# Reshaping an antibody interface against a ubiquitin-like domain

A lysine projected from a helix in the middle of the binding site, with acidic side chains close by and an arginine on a separate patch to either side. It belonged to the target, a ubiquitin-like domain-containing protein from Actinomycetes, and the binder facing it was an antibody Fv.

Target sequence: MATADVQEQEGGDGDKPTRPGHLVVQVHNEDIGGPPFTVDGGPGEKLSKIIEAVYLKLGLEPKPTDRLTCLATGEDVRQYGDMHLRDYASGKCSALVWTFARDTGGARA

Starting design: VH: EVQLVQSGAEVKKPGESLKISCKGSGYTFTRYEIGWVRQMPGKGLEWMGIINPFRSKTRYSPSFQGQVTISADKSISTAYLQWSSLKASDTAMYYCARQPVTDSEFDFWGQGTLVTVSS VL: DIQMTQSPSSLSASVGDRVTITCRASQSIIDNLNWYQQKPGKAPKLLIYAAKYLESGVPSRFSGSGSGTDFTLTISSLQPEDFATYYCQQYDTTPWTFGQGTKVEVK

A model of the two together, with the target as the first chain:
Amino acid sequence: MATADVQEQEGGDGDKPTRPGHLVVQVHNEDIGGPPFTVDGGPGEKLSKIIEAVYLKLGLEPKPTDRLTCLATGEDVRQYGDMHLRDYASGKCSALVWTFARDTGGARA
Amino acid sequence: EVQLVQSGAEVKKPGESLKISCKGSGYTFTRYEIGWVRQMPGKGLEWMGIINPFRSKTRYSPSFQGQVTISADKSISTAYLQWSSLKASDTAMYYCARQPVTDSEFDFWGQGTLVTVSS
Amino acid sequence: DIQMTQSPSSLSASVGDRVTITCRASQSIIDNLNWYQQKPGKAPKLLIYAAKYLESGVPSRFSGSGSGTDFTLTISSLQPEDFATYYCQQYDTTPWTFGQGTKVEVK
């Protein structure tokens, strides 16, 4: 009965820290600038799950006109959604640093 | 402290409806998916399905598609498993468990809800 | 669906024994495999993820190995608290599936 009163603990965040074997994707939001945020994931997860988590942290629904690209190569990451994160990291974007832009990004139809 | 607290045991008759709950606390509820796992008496574990509570997107095991409804109310950090018409073969322990959106391991489990369906 | 076959279905062992449990997938799952421990009357507990990595707080006597279709959970020196049922679970392709379990009992 009294347990409802304890739900708001200090920061209350039991989110799992980055685990051994997980890869970390760093995301720079060009629309707002500032320090990047990170998303980590299991090496065997599909990149589409990582992309979903990026949009969760952005607080946005995906739009086809968004730019989400590997910083080093300029390649849109969403074309690789079916790759496992490990394979993507080794073959497509080894530093796992992405950039995101919406309001001005890639307005070419 | 992370907790997944499930609703209490249920004793039901065939044909009755039932909705059991799983309330998460101590973590950011919308950053984790909630899965449901059945364990029939003396048997192993069976994945029933999973919900992303941020987008209310569900996926079901084919064995359970159309047999149960998985839902969530993110405003109260609660996931649900629901039957419209119970069968005796639904007698089992039902666990909820969370998994990070970017991982597919169940890293924290509720205590289980025993559902007994008998004439 | 990917079938996960554990062997043995049960075994008897003494404290201090080396215990090996195997799990075979019906098709390659690369290393997308978890191991769980379940004690009677309790919820399962994650031990190993991605075939070989220990979950935080899990004793180092537990180890996982394998890739492709054949996987192994090893307990290097069985302790009294390790008598339990162990499940493998694949997460390569939905529906996610569990092995049928391996019960480790006191000899």

Every structure here was computed, and every verdict on binding was a prediction drawn from the modelled interface, with nothing measured. Antibody residues are marked HC (heavy chain) or LC (light chain), and unmarked residues belong to the target. Numbering runs sequentially along each chain and follows no antibody scheme. Each variant was built on and compared with the best design so far, called the reference.

## The helix face and the Arg86 patch

The first variant put leucine in place of both HC Tyr32 and HC Phe54. The tyrosine had rested against Asp15 and hydrogen-bonded to the Lys16 backbone, while the phenylalanine had leaned on Leu56 in the helix. This design was expected to be a weaker binder and was dropped. HC Leu32 still met Asp15 but had no hydroxyl for the hydrogen bond, and HC Leu54 only grazed Leu56. Either loss could have mattered.

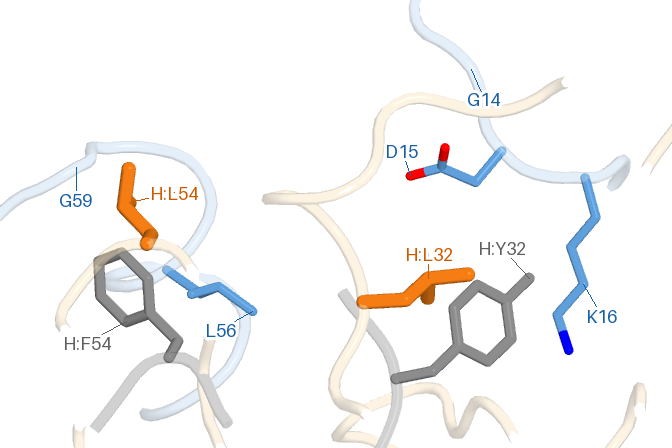
Leucine in place of HC Tyr32 and HC Phe54, with old side chains in gray, new ones in orange, and target residues including Asp15, Lys16 and Leu56 in blue. The close-ups each come from a single predicted structure, whose polar contacts are dashed; a bond that most other predictions lack is treated as absent in the text.

Next came tyrosine in place of LC Ile30, which had just brushed His84. The prediction was a stronger binder, and it became the reference. The ring lay against Gly44, His84 and Asp87, and the residue formed hydrogen bonds with Arg86 and Asp87. A longer side chain with a polar tip probably suited this charged patch better than a short hydrocarbon.

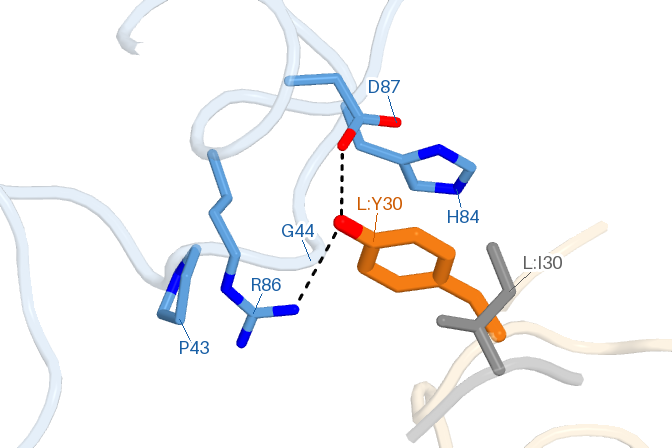
Tyrosine in place of LC Ile30, shown with Gly44, His84, Arg86 and Asp87.

Isoleucine in place of HC Thr30 was then paired with aspartate in place of LC Asn32. The threonine had hardly reached Leu56, and the asparagine had sat against Gly44, hydrogen-bonding to its backbone. Expected to be a stronger binder, this variant took over as the reference. HC Ile30 settled against Leu56, and LC Asp32 traded the Gly44 contacts for a salt bridge to Arg86. Both were plausible chemical matches, though their contributions could not be separated.

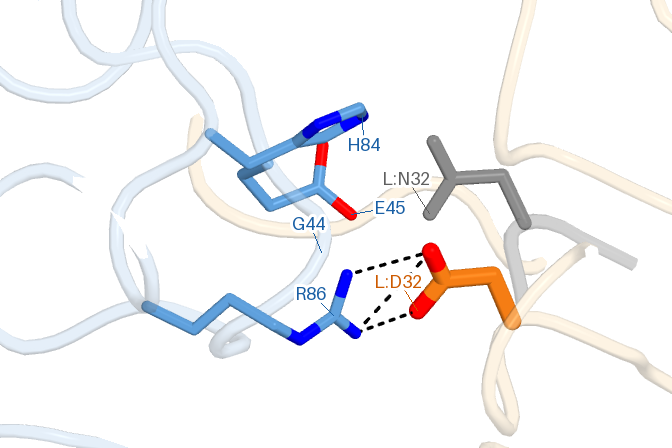
Aspartate in place of LC Asn32, shown with Gly44, Glu45, His84 and Arg86.

Another variant carried tyrosine in place of HC Phe54, which now lay across Tyr55 and Leu56, and arginine in place of LC Tyr91, which skimmed Gly44 and Glu45. A much weaker binder was predicted, so the reference stood. HC Tyr54 kept Leu56 but lost Tyr55, LC Arg91 found no lasting partner, and a salt bridge between HC Arg55 and Glu52 disappeared. The cost may have come from a hydroxyl on a hydrophobic surface, an unpaired charge, or both.

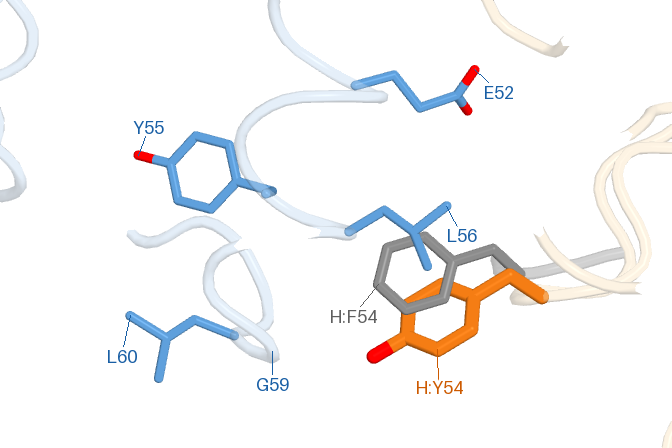
Tyrosine in place of HC Phe54, shown with Glu52, Tyr55 and Leu56.

## The central HC loop and its flanks

In the third HC binding loop, histidine was tried in place of HC Ser104, which had hydrogen-bonded to Glu45 through both backbone and side chain. This variant was expected to be a far weaker binder and was discarded. The modelling gave no reliable arrangement of the complex, so the new contacts were unknown. Possibly the ring was too bulky for the space that serine had occupied.

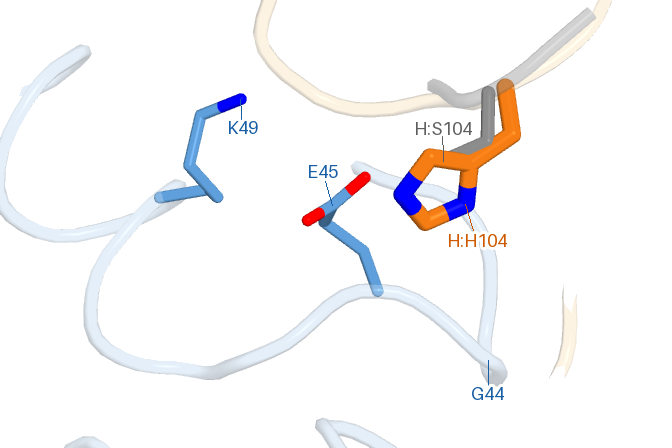
Histidine in place of HC Ser104, shown with Gly44, Glu45 and Lys49.

Isoleucine in place of HC Val101 came together with tyrosine in place of LC Asp92. The old residues had used their backbones to hydrogen-bond with Lys49 and His84, respectively. The pair gave an expected stronger binder and was carried forward. Both hydrogen bonds survived, while the isoleucine reached Ala53 and the tyrosine rested against His84. The added packing apparently outweighed the loss of salt bridges from HC Asp107 to Arg19 and from LC Asp31 to Arg86.

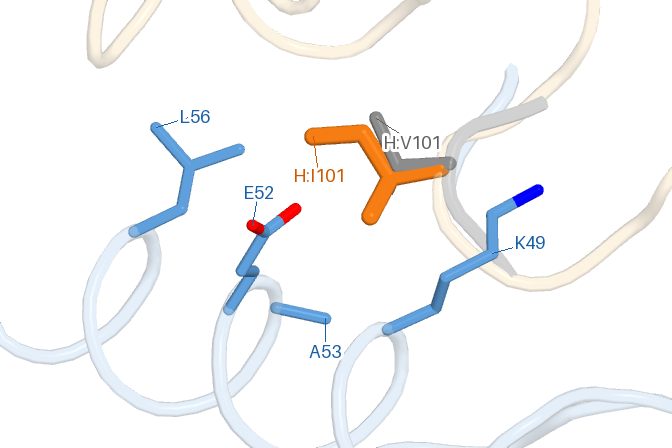
Isoleucine in place of HC Val101, shown with Lys49, Glu52, Ala53 and Leu56.

The following variant had isoleucine in place of HC Phe54, the ring against Tyr55 and Leu56, and threonine in place of LC Asp32, the salt-bridge partner of Arg86. It was predicted to be a much weaker binder, and neither mutation was kept. HC Ile54 held only Leu56, and LC Thr32 lay against Gly44. LC Asp31 regained its bridge to Arg86, but that evidently did not make up for the missing ring and charge.

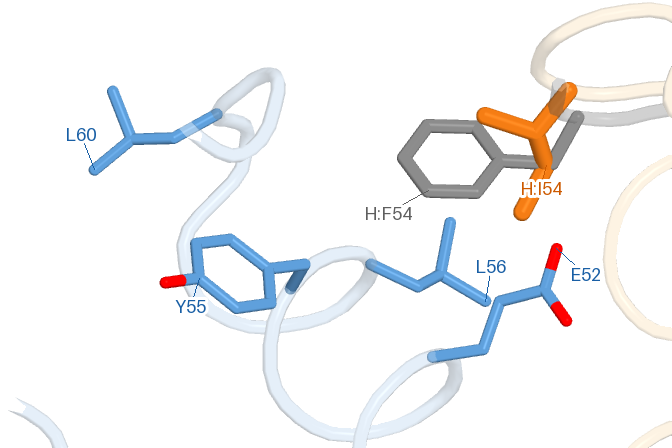
Isoleucine in place of HC Phe54, shown with Glu52, Tyr55, Leu56 and Leu60.

Valine then returned in place of HC Ile101, which had touched Ala53, alongside tryptophan in place of LC Tyr92, which had both rested on and hydrogen-bonded to His84. The expectation was a far weaker binder, leaving the reference unchanged. The Ala53 contact vanished, and the tryptophan stayed against His84 without the backbone hydrogen bond. The larger ring may have shifted its loop, adding to any cost of the shorter valine.

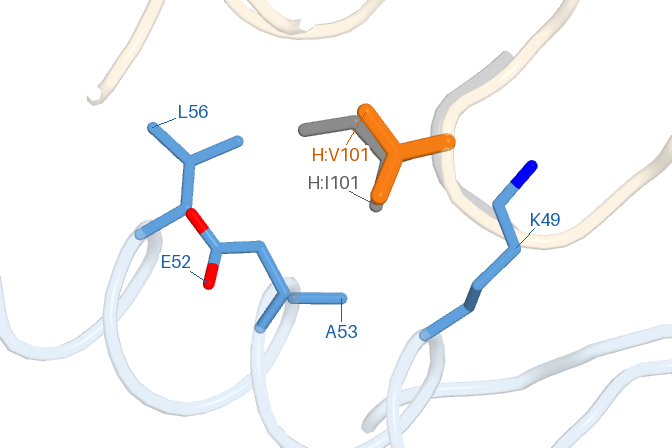
Valine in place of HC Ile101, shown with Lys49, Glu52, Ala53 and Leu56.

## Around the rim and Lys49

Tryptophan in place of HC Phe108, which had no persistent target contact, was combined with asparagine in place of LC Tyr53, which had covered Pro20 and Gly21. Predicted binding was about the same, and the reference was retained. Neither new residue engaged the target, although HC Thr102 gained packing against Asp40 and LC Asp31 bridged to Arg86. The tyrosine's contacts were perhaps dispensable, or their loss was offset.

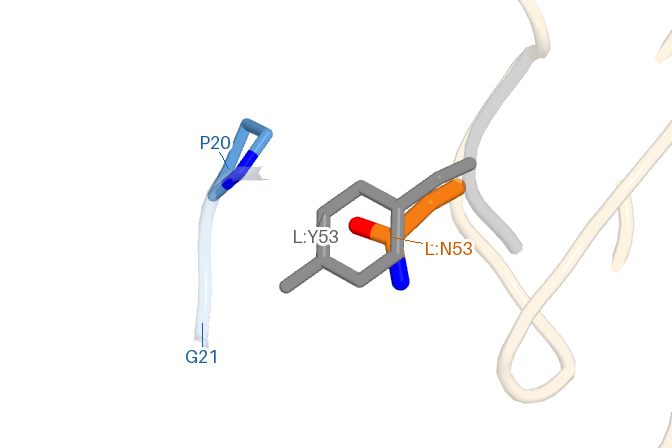
Asparagine in place of LC Tyr53, shown with Pro20 and Gly21.

Two neighbours changed next, with aspartate in place of HC Tyr32 and tyrosine in place of HC Glu33. The former had lightly touched Gly14 and Asp15, and the latter had formed a salt bridge with Lys49. The variant was set aside as an expected weaker binder. HC Asp32 made no stable contact, while HC Tyr33 lay along Lys49 and hydrogen-bonded to Glu52. Those gains may not have repaid the lost charge pair, and HC Ile30 also slipped off Leu56.

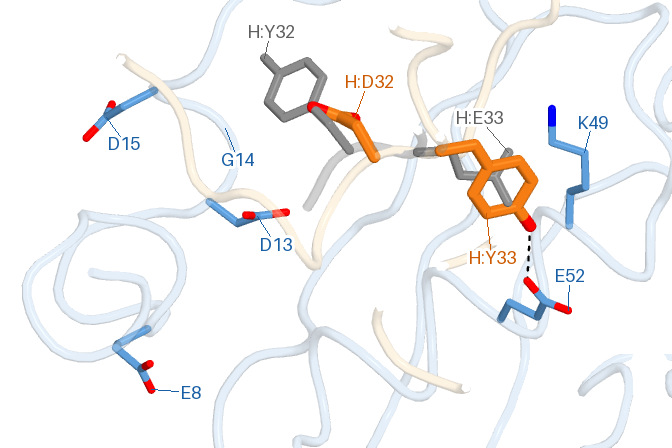
Aspartate in place of HC Tyr32 and tyrosine in place of HC Glu33, shown with Gly14, Asp15, Lys49 and Glu52.

HC Arg59 sat near the like charge of Lys49, and LC Asp32 still paired with Arg86. With tryptophan in place of the first and tyrosine in place of the second, the design was expected to be a much weaker binder and went no further. The tryptophan scarcely met Lys49, and the tyrosine lay against Gly44 and His84. Any relief of repulsion was probably outweighed by losing that salt bridge, along with backbone hydrogen bonds from HC Ile101 and HC Asp103 to Lys49.

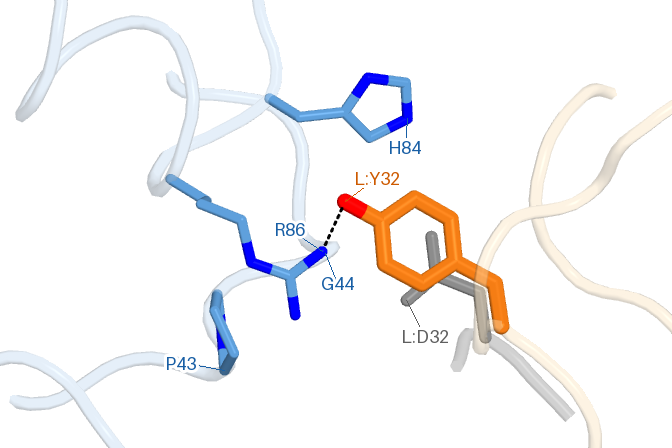
Tyrosine in place of LC Asp32, shown with Gly44, His84 and Arg86.

A further variant placed phenylalanine in place of HC Tyr32, at the fringe of Gly14 and Asp15, and leucine in place of LC Tyr30, which by now rested on Arg86. A far weaker binder was the prediction, and the reference held. HC Phe32 had no regular partner, and LC Leu30 made only glancing contact with Arg86. The same backbone bonds to Lys49 were lost, as was the packing of LC Tyr92 against His84. Together with the earlier single mutation, this suggested that LC position 30 preferred tyrosine to an aliphatic residue, though the HC mutation may have contributed.

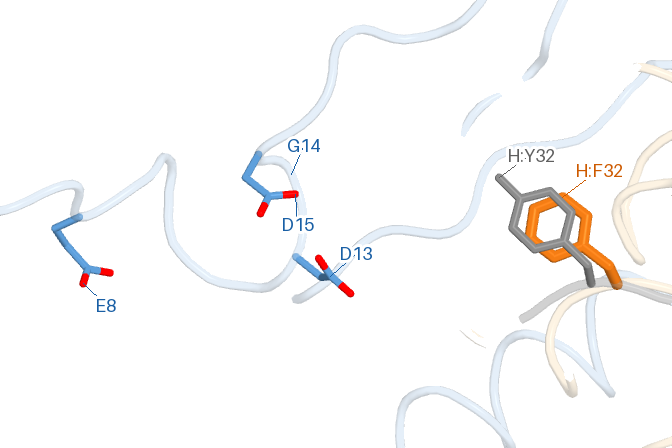
Phenylalanine in place of HC Tyr32, shown with Glu8, Asp13, Gly14 and Asp15.

## The charges at Glu52 and Arg19

Glutamate in place of HC Lys57 reversed a charge that had formed a salt bridge with Glu52. The variant was expected to bind about as well as the reference, which stayed. HC Glu57 made no sustained contact, and the backbone bonds to Lys49 again dropped out, while HC Ile101 gained contact with Glu52. An exposed salt bridge often adds little because water competes for both partners, which may have applied here.

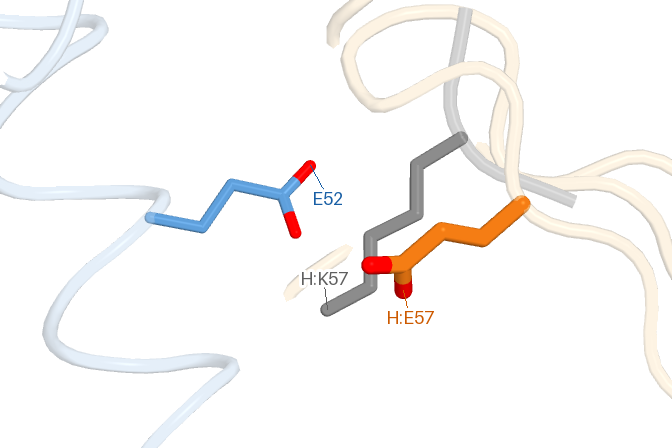
Glutamate in place of HC Lys57, shown with Glu52.

Aspartate was then introduced in place of both HC Glu105, a salt-bridge partner of Arg19, and LC Thr94, which had no consistent contact. This variant was expected to be a stronger binder and became the reference. HC Asp105 kept the bridge, HC Asp103 gained packing against Arg19, and LC Tyr49 hydrogen-bonded to the Pro20 backbone, although HC Ile101 lost its bond to Lys49. The shorter acid may have allowed a closer fit around Arg19. LC Asp94 remained unengaged, so the contacts did not explain any part it played.

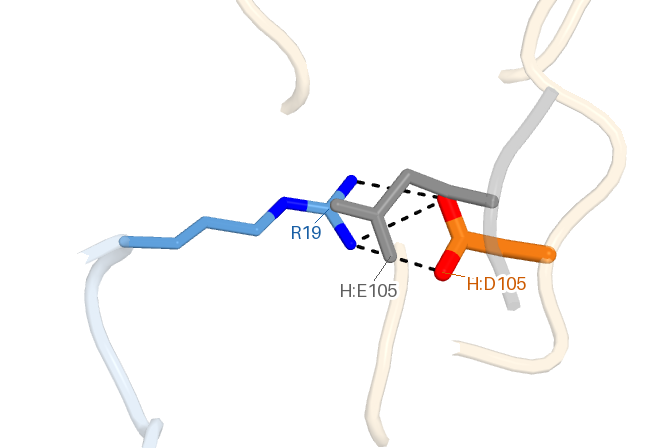
Aspartate in place of HC Glu105, shown with Arg19.

Aspartate in place of HC Asn52 altered a residue that had hydrogen-bonded to Glu52. Little change in binding was predicted, and the mutation was not adopted. The new acid formed a salt bridge with Lys49 but also sat near the negative Glu52, so attraction and repulsion may have cancelled.

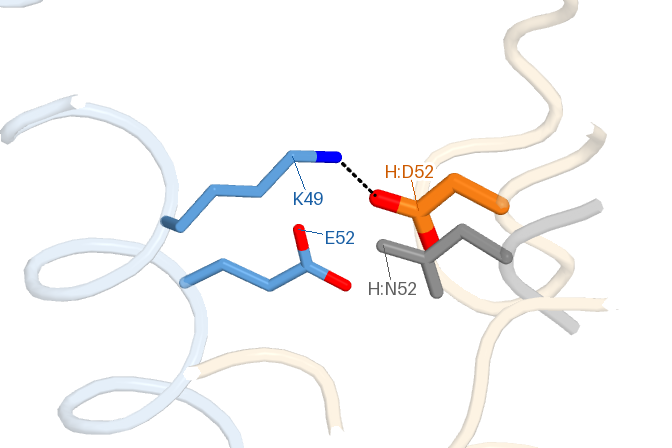
Aspartate in place of HC Asn52, shown with Lys49 and Glu52.

## The whole interface

The best design carried HC Ile30, HC Ile101 and HC Asp105, together with LC Tyr30, LC Asp32, LC Tyr92 and LC Asp94. Its interface was modelled with confidence, and it was expected to be a much stronger binder than the starting antibody.

Final design: VH: EVQLVQSGAEVKKPGESLKISCKGSGYTFIRYEIGWVRQMPGKGLEWMGIINPFRSKTRYSPSFQGQVTISADKSISTAYLQWSSLKASDTAMYYCARQPITDSDFDFWGQGTLVTVSS VL: DIQMTQSPSSLSASVGDRVTITCRASQSIYDDLNWYQQKPGKAPKLLIYAAKYLESGVPSRFSGSGSGTDFTLTISSLQPEDFATYYCQQYYTDPWTFGQGTKVEVK

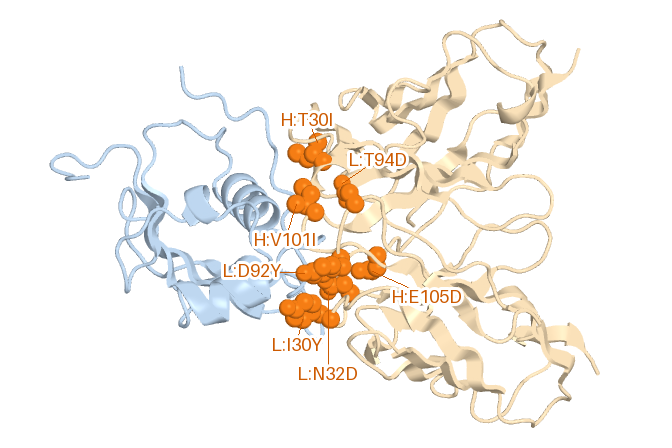
The final complex, with the target in pale blue, the binder in pale orange, and side chains that differ from the start as orange spheres.

Along the helix, the predictions favored hydrophobic side chains: phenylalanine at HC 54 against Tyr55 and Leu56, with isoleucine at HC 30 and HC 101. At the centre, they favored small polar residues, with HC Ser104 bonded to Glu45 and the never-mutated HC Thr102 bonded to the target backbone. Basic target residues were best met by acids, with HC Glu33 at Lys49, LC Asp32 at Arg86, and HC Asp103, HC Asp105 and LC Glu55 around Arg19. Tyrosines at LC 30 and LC 92 covered Arg86 and His84.

The predictions went against histidine at HC 104 and against variants that replaced HC Phe54, removed the acid at HC 33 or LC 32, or put leucine at LC 30, arginine at LC 91 or tryptophan at LC 92. Because most mutations came in pairs, the clearest individual preferences were for tyrosine over isoleucine at LC 30 and serine over histidine at HC 104.